# Mutating a nanobody against a YCII-related domain-containing protein

The target is a YCII-related domain-containing protein from Gammaproteobacteria.

Target sequence: MAEFAPSIDKLSEKVFLVLAYDDDSNRSVRESHLDEHLEFIEMNYQRYLTCGPLRLPEERKIIGSFFMVCAENEEVLNEFLKQDPYFKNELYEKIRILNATPAAGSWMGGVIWNNAEEIRPNAS

Starting nanobody, numbered sequentially rather than by an antibody scheme: EVQLLESGGGLVQPGGSLRLSCAASGRTSDIYGMGWFRQAPGKGREFVATIYWKSGSTYYGDSVKGRFTISRDNSKNTAYLQMNSLRAEDTAVYYCAAVDAYLRKVYREELYDYWGQGTQVTVSS

This is the structural model for those sequences.
């Protein structure tokens, strides 16, 4: 049967969504440690599914960063994140960590199901 | 939504002790940390203590360090504040608060997501 999107394998490793919001009193860290931060990201890019800055809609000011990180558990995740110059230098004041299941996306190349029954009864 | 219910407040003599409890209900999986703030008449809210749920790490305001102990019972979704060597200046409404994230600055009340209604503690002879 033809499908609307290609079927792809679910990732075997856990994925964490990390939402990190800047401390306004430390915002200078974002600029002063940018080169080191970008180097850290480049050296470790395979640990990330994606990451980047956050802004409120239609605003130019960066208010935080998001990271989607492959890690076995929260302890491993935290040991990894604290090596990032932005975490090391206390850029962020509030950090929320969630488990996520990457299930579909153009960058992923499709969806992780062959049919709705694979995901619908017990999705997530 | 998380609801927080404080208990254990009351009247006590200087030098005495009280134990406050804060029971969480609702979507308690959202709780990353719980803590206490207090507000004396005519003053702003003052940070008292916070504990992180998984790690058990504790943080105290300077004015209560050594006299107050925060603890938790994860199975009951409850945080406790043991208050010893109470003084008149500890008289305040004590508010339980909870947060769904790690906070760099636990003393900043505006970063906490959920709040209880408060319980009165009065230290008087």

All structures and binding effects below are computed predictions, and experiments might show something different.

## R104F

The starting nanobody is our first template, the design against which a mutant is compared. Its R104, in the CDR3 loop, lies against target E90 and E93, forming a salt bridge with E90 and a backbone-to-backbone hydrogen bond with E93. Can phenylalanine take its place?

The mutant ranks lower, so the template stays. No reliable binding arrangement emerges for F104. A ring offers surface for packing, but it probably cannot make up for a positive charge lost beside two glutamates.

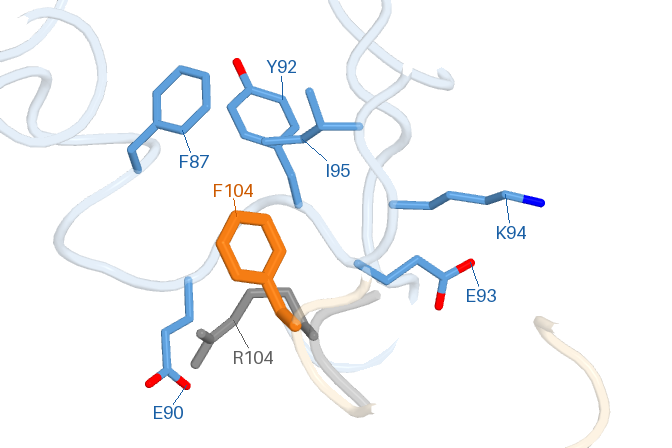
R104F near target E90, Y92 and E93, with the old side chain in gray, the new one in orange and target residues in blue. Dashes in these pictures mark polar contacts in a single prediction; the description keeps to bonds found in a majority of the models.

## R104Y

Tyrosine adds a hydroxyl to the ring, and that group can donate a hydrogen bond to a carboxylate. Is that enough to replace binder R104 against target E90 and E93?

The calculation strongly disfavors R104Y, and arginine is kept. The mutant's placement is uncertain, but a neutral hydroxyl on a rigid ring seems a poor substitute for a charge on a flexible chain.

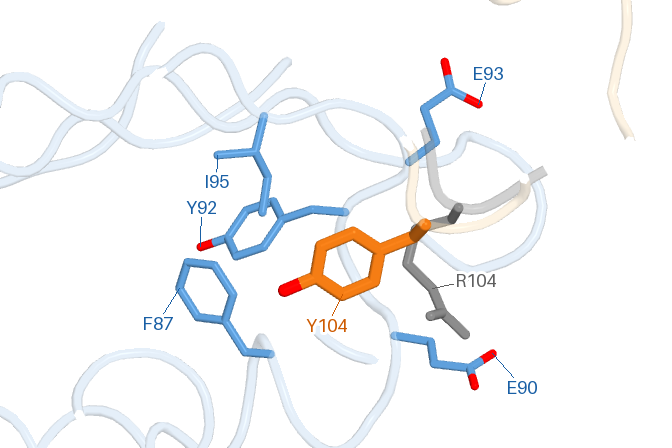
R104Y with target F87, E90, Y92, E93 and I95.

## L111R

Binder L111, also in CDR3, rests against target E93 and makes a backbone hydrogen bond to target K94. With a glutamate so close, what does arginine do here?

L111R is expected to reduce affinity and is dropped. Its new contacts cannot be assigned. Arginine might attract target E93, but it would also bring positive charge near target K94 and give up leucine's compact nonpolar surface.

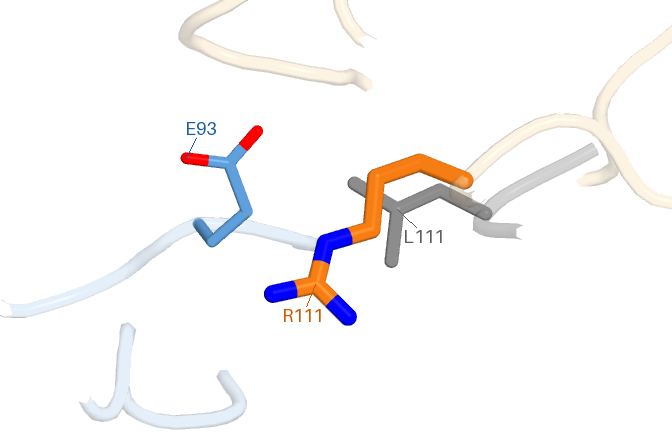
L111R beside target E93.

## L103R

In CDR3, binder L103 leans on target K94. How does the design fare when this leucine becomes arginine?

It ranks far lower, leaving the template unchanged, and the prediction settles on no clear complex. Lysine has a hydrocarbon stem that a leucine can cover. Arginine plausibly turns that comfortable contact into a meeting of like charges.

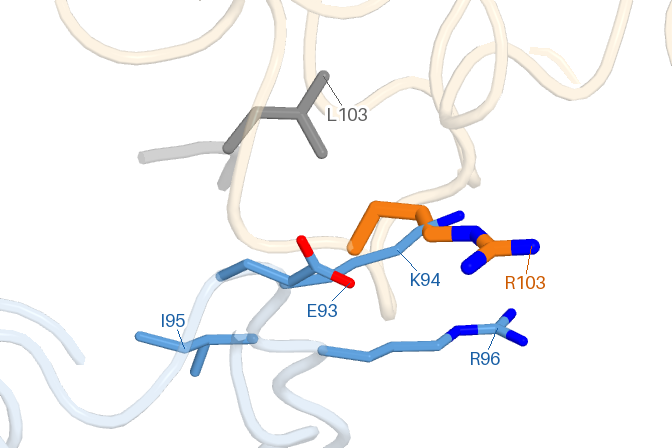
L103R laid onto the template's pose, with target E93, K94, I95 and R96.

## Y102W

Binder Y102, in CDR3, meets target I95 through a hydrogen bond between their backbones. Does enlarging its side chain to tryptophan matter?

Y102W is favored by the calculation and becomes the new template. W102 keeps the backbone bond and now also packs against target I95. The larger ring system probably reaches nonpolar surface that tyrosine leaves unused, adding a contact without disturbing the existing one.

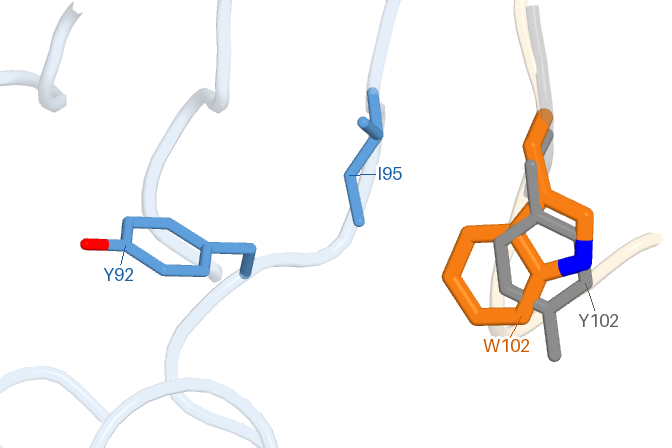
Y102W with target Y92 and I95.

## D30H

In this template, binder D30 in CDR1 forms a salt bridge with target R96. What happens when histidine replaces the aspartate?

The mutant ranks about the same and is not adopted. H30 makes no lasting contact with the target. Since the bridge disappears at little apparent cost, it probably contributes little: a contact can appear in a structure without being important.

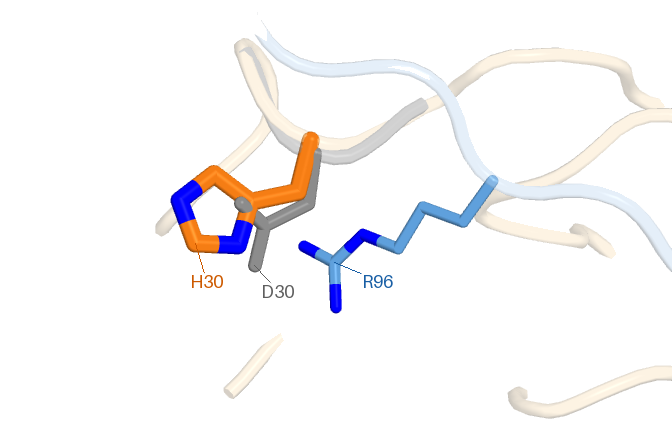
D30H beside target R96.

## R104Y with W102 in place

Binder R104 now forms salt bridges with target D23 and E90, lies against E90 and E93, and hydrogen-bonds to the backbones of Y92 and E93. How does tyrosine fare in this setting?

It is expected to reduce affinity greatly, and the template stands. The bound arrangement is unresolved. The likely reason is again that this acidic patch needs a positive partner, whichever ring occupies binder position 102.

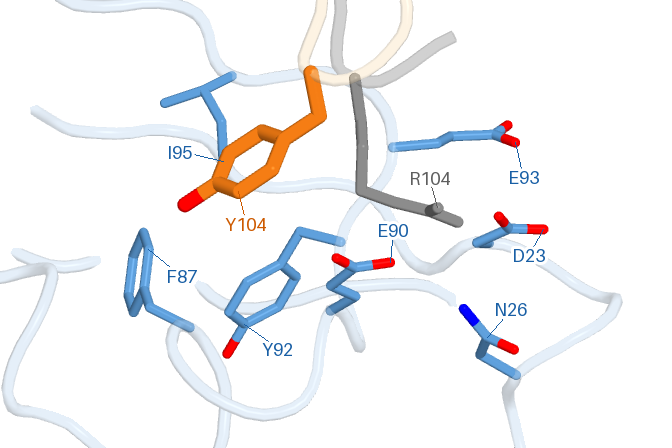
R104Y among target D23, N26, E90, Y92 and E93.

## K54R, L111Q and D113Q

Binder K54, in CDR2, only grazes target E74. In CDR3, L111 contacts target E93 and K94, while D113 forms a salt bridge with that same lysine. What follows from putting arginine at 54 and glutamine at both 111 and 113?

This mutant ranks far lower, and none of its mutations is kept. It has no dependable pose to inspect. Losing the leucine's packing or the aspartate's charge could be responsible, but the three effects cannot be separated.

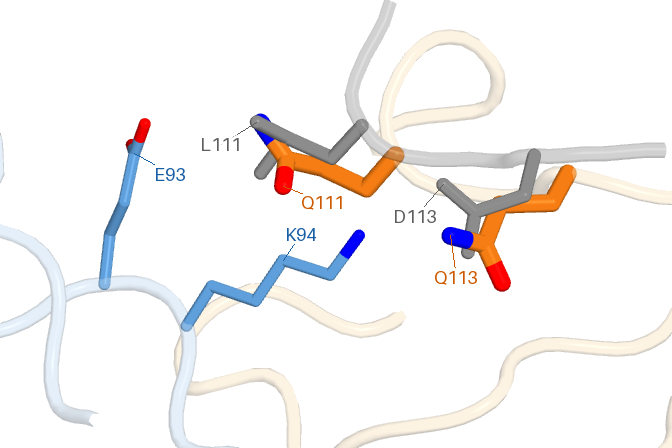
L111Q and D113Q with target E93 and K94.

## V99E

Binder V99, at the start of CDR3, makes only glancing contact with target K94. Does a glutamate suit a position so near a lysine?

V99E is strongly disfavored, so valine stays. With no trustworthy complex, contacts cannot explain the result. One possibility is that valine supports the loop's shape, while another acid next to binder D100 unsettles it.

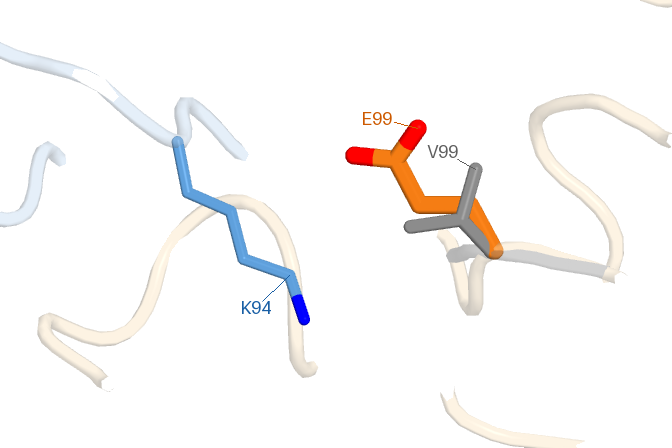
V99E superimposed on the template's pose, beside target K94.

## L103S, R104I and R108K

Within CDR3, binder L103 covers target K94, binder R104 engages target D23, E90, Y92 and E93, and binder R108 forms salt bridges with target D23 and E93. What if they become serine, isoleucine and lysine, respectively?

A large loss of affinity is expected, and the template is retained. The calculation cannot place the mutant with confidence. It gives up both a nonpolar side chain and a positive charge, either of which may hurt, although no single mutation can take the blame.

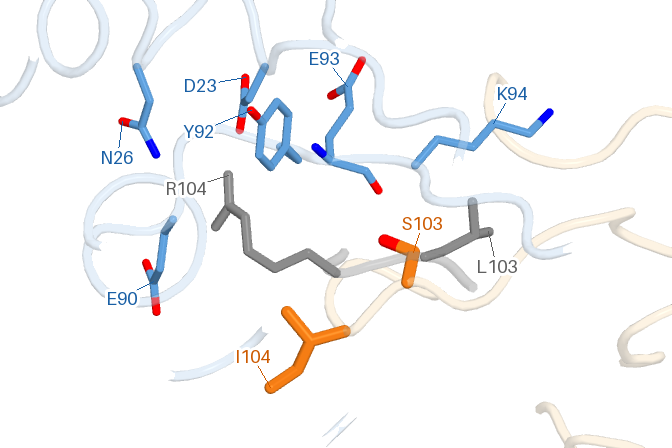
R104I and L103S laid onto the template's pose, with target D23, E90, E93 and K94.

## L103N

Asparagine is close to leucine in size, but polar. Can it stand in for binder L103 against target K94?

The mutant ranks far lower and is set aside, with its contacts undetermined. Because asparagine is neutral, charge repulsion cannot be the whole story at this position. Its result and arginine's together suggest that leucine's nonpolar surface is what matters.

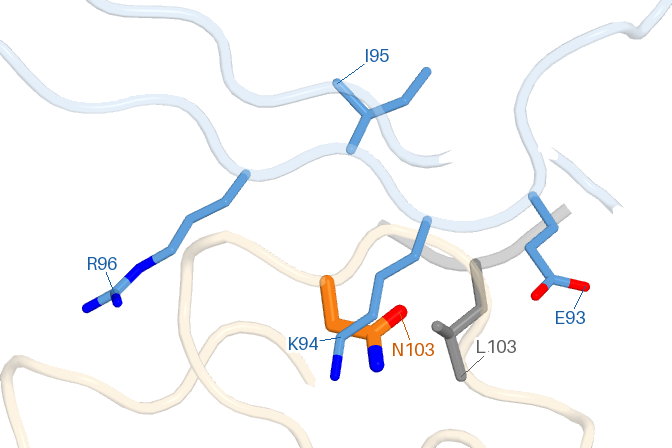
L103N overlaid on the template's pose, with target E93, K94, I95 and R96.

## Y32K, V99E and R104N

Binder Y32, in CDR1, brushes target E74, and binder V99 brushes target K94. Binder R104 pairs with target D23 and E90. How do lysine at 32, glutamate at 99 and asparagine at 104 work together?

The calculation strongly disfavors the combination, and the template holds. No convincing pose shows whether new charge pairs form. V99E is already costly alone, and removing the charge at 104 may contribute, while the effect of Y32K remains unknown.

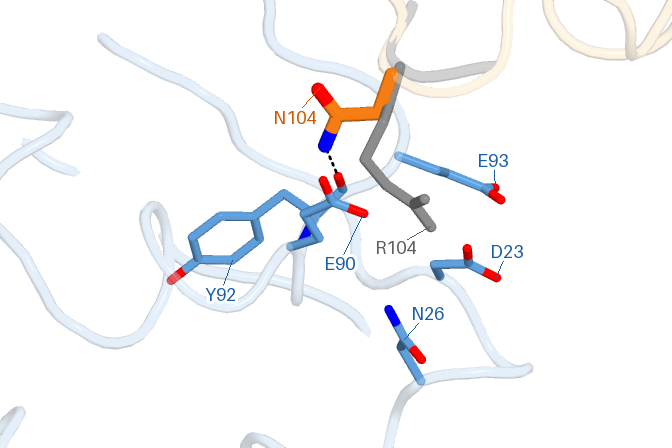
R104N with target D23, N26, E90, Y92 and E93.

## L103R with W102 in place

Binder L103 still rests on target K94, now with tryptophan as its neighbor in the loop. Does that change how arginine is received?

L103R again ranks far lower, and leucine remains. The mutant has no well-defined binding mode. The extra packing from binder W102 apparently cannot compensate for a charged side chain where the leucine sat.

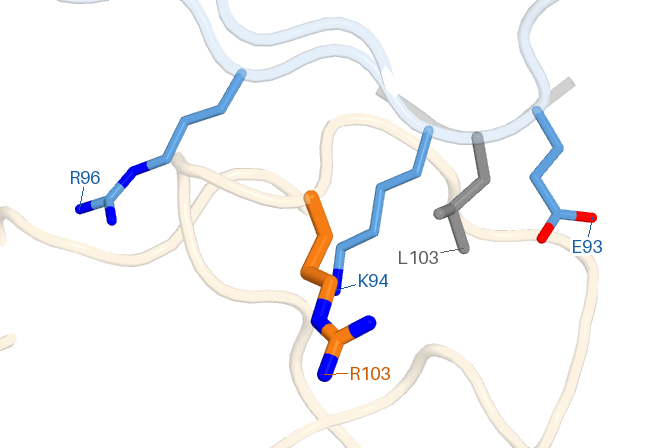
L103R placed on the template's pose, with target E93, K94 and R96.

## D113S

Binder D113 pairs its negative charge with target K94. What is the effect of a small, neutral serine here?

D113S is expected to reduce affinity sharply and is discarded. Although the mutant's contacts are uncertain, the lost salt bridge is the simplest explanation. It also fits the earlier mutant containing D113Q, and suggests that this bridge matters much more than the one from binder D30.

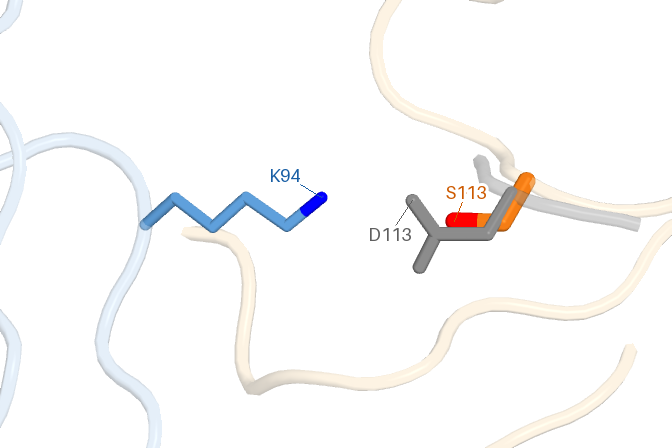
D113S beside target K94.

## R108K

Binder R108 forms salt bridges with target D23 and E93. Lysine carries the same charge on a smaller tip. What does this mutation do on its own?

The mutant ranks higher and becomes the template, now carrying Y102W and R108K. K108 bridges to the same two target residues, so the contacts do not explain the gain; perhaps lysine fits the space more easily. The result also points toward L103S or R104I as the trouble in the earlier triple mutant.

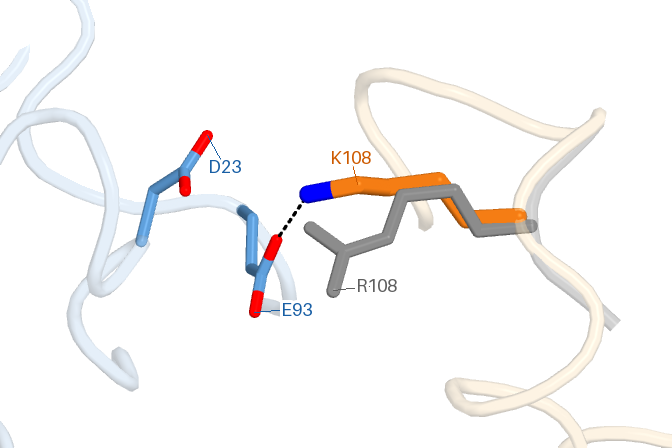
R108K with target D23 and E93.

## S55D, R104K and K105Y

Binder S55, in CDR2, has no persistent target contact. In this template, binder R104 lies against target E90 and E93 and bonds to the backbones of Y92 and E93, but shows no salt bridge. Binder K105 has one, with target D23. What comes of aspartate at 55, lysine at 104 and tyrosine at 105?

Together they are expected to enhance affinity, and all three enter the template. K104 forms salt bridges with target D23 and E90, bonds to the E90 backbone, and keeps the packing and backbone bond with E93. Binder Y105 hydrogen-bonds to target D23 and lies against both D23 and E93. Binder D55 gains no stable contact, and binder D100 loses its salt bridge with target K94.

Position 104 may now supply the charge for target D23, freeing 105 to add packing. This mutant alone cannot divide the credit.

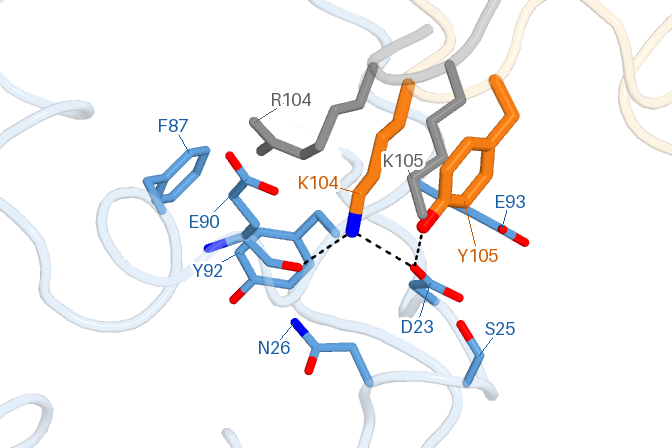
R104K and K105Y among target D23, S25, N26, E90, Y92 and E93.

## Y105K

Binder Y105 touches target D23 and E93 and hydrogen-bonds to D23. Both partners are acidic, so what happens if lysine returns while D55 and K104 stay?

The reversal is disfavored, and tyrosine is kept. K105 only skims target D23 and S25, without recovering its salt bridge. This isolates a benefit of tyrosine in this template, possibly because binder K104 already pairs with target D23, making a ring more useful than another charge.

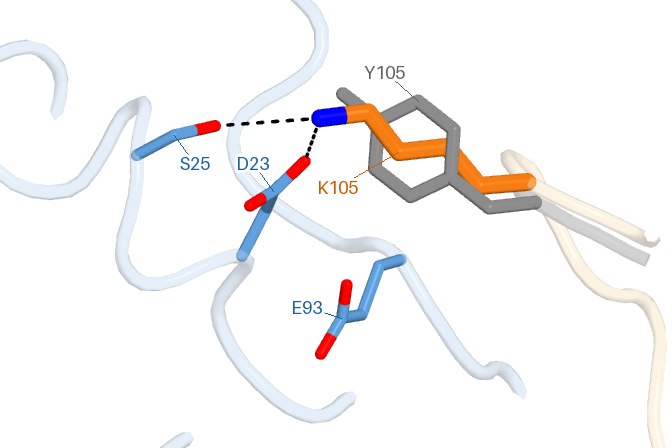
Y105K with target D23, S25 and E93.

## The resulting design

The best design carries S55D, Y102W, R104K, K105Y and R108K. It ranks far higher than the starting nanobody, and its interface is predicted with moderate confidence.

Final sequence: EVQLLESGGGLVQPGGSLRLSCAASGRTSDIYGMGWFRQAPGKGREFVATIYWKDGSTYYGDSVKGRFTISRDNSKNTAYLQMNSLRAEDTAVYYCAAVDAWLKYVYKEELYDYWGQGTQVTVSS

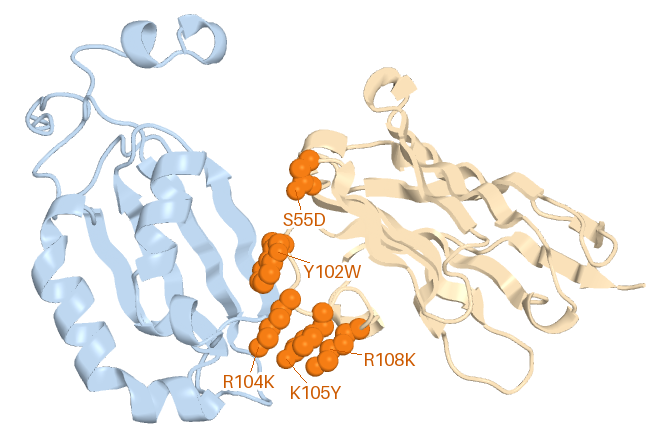
The whole final complex, with the target in pale blue, the binder in pale orange and side chains that differ from the start as orange spheres.

## What this target wants from a binder

The predictions favor a CDR3 that lies along the target strand from E93 to R96, held by backbone hydrogen bonds from binder positions 102, 104 and 111. They favor nonpolar side chains over that strand: tryptophan at 102 against target I95, leucine at 103 against K94, and leucine at 111 against E93. Binder A101 also packs here and binder D100 pairs with target R96, though neither is tested by mutation.

At the target's acidic patch of D23, E90 and E93, the favored arrangement is a positive side chain at binder 104, lysine at 108 and, alongside K104, tyrosine at 105. Aspartate at 113 is favored as the partner for target K94, whereas binder D30 appears dispensable.

The predictions argue against aromatic replacements at 104, polar or charged residues at 103, arginine at 111, glutamate at 99 and removing the charge at 113. An opposite charge nearby on the target is not enough reason to give up a nonpolar side chain.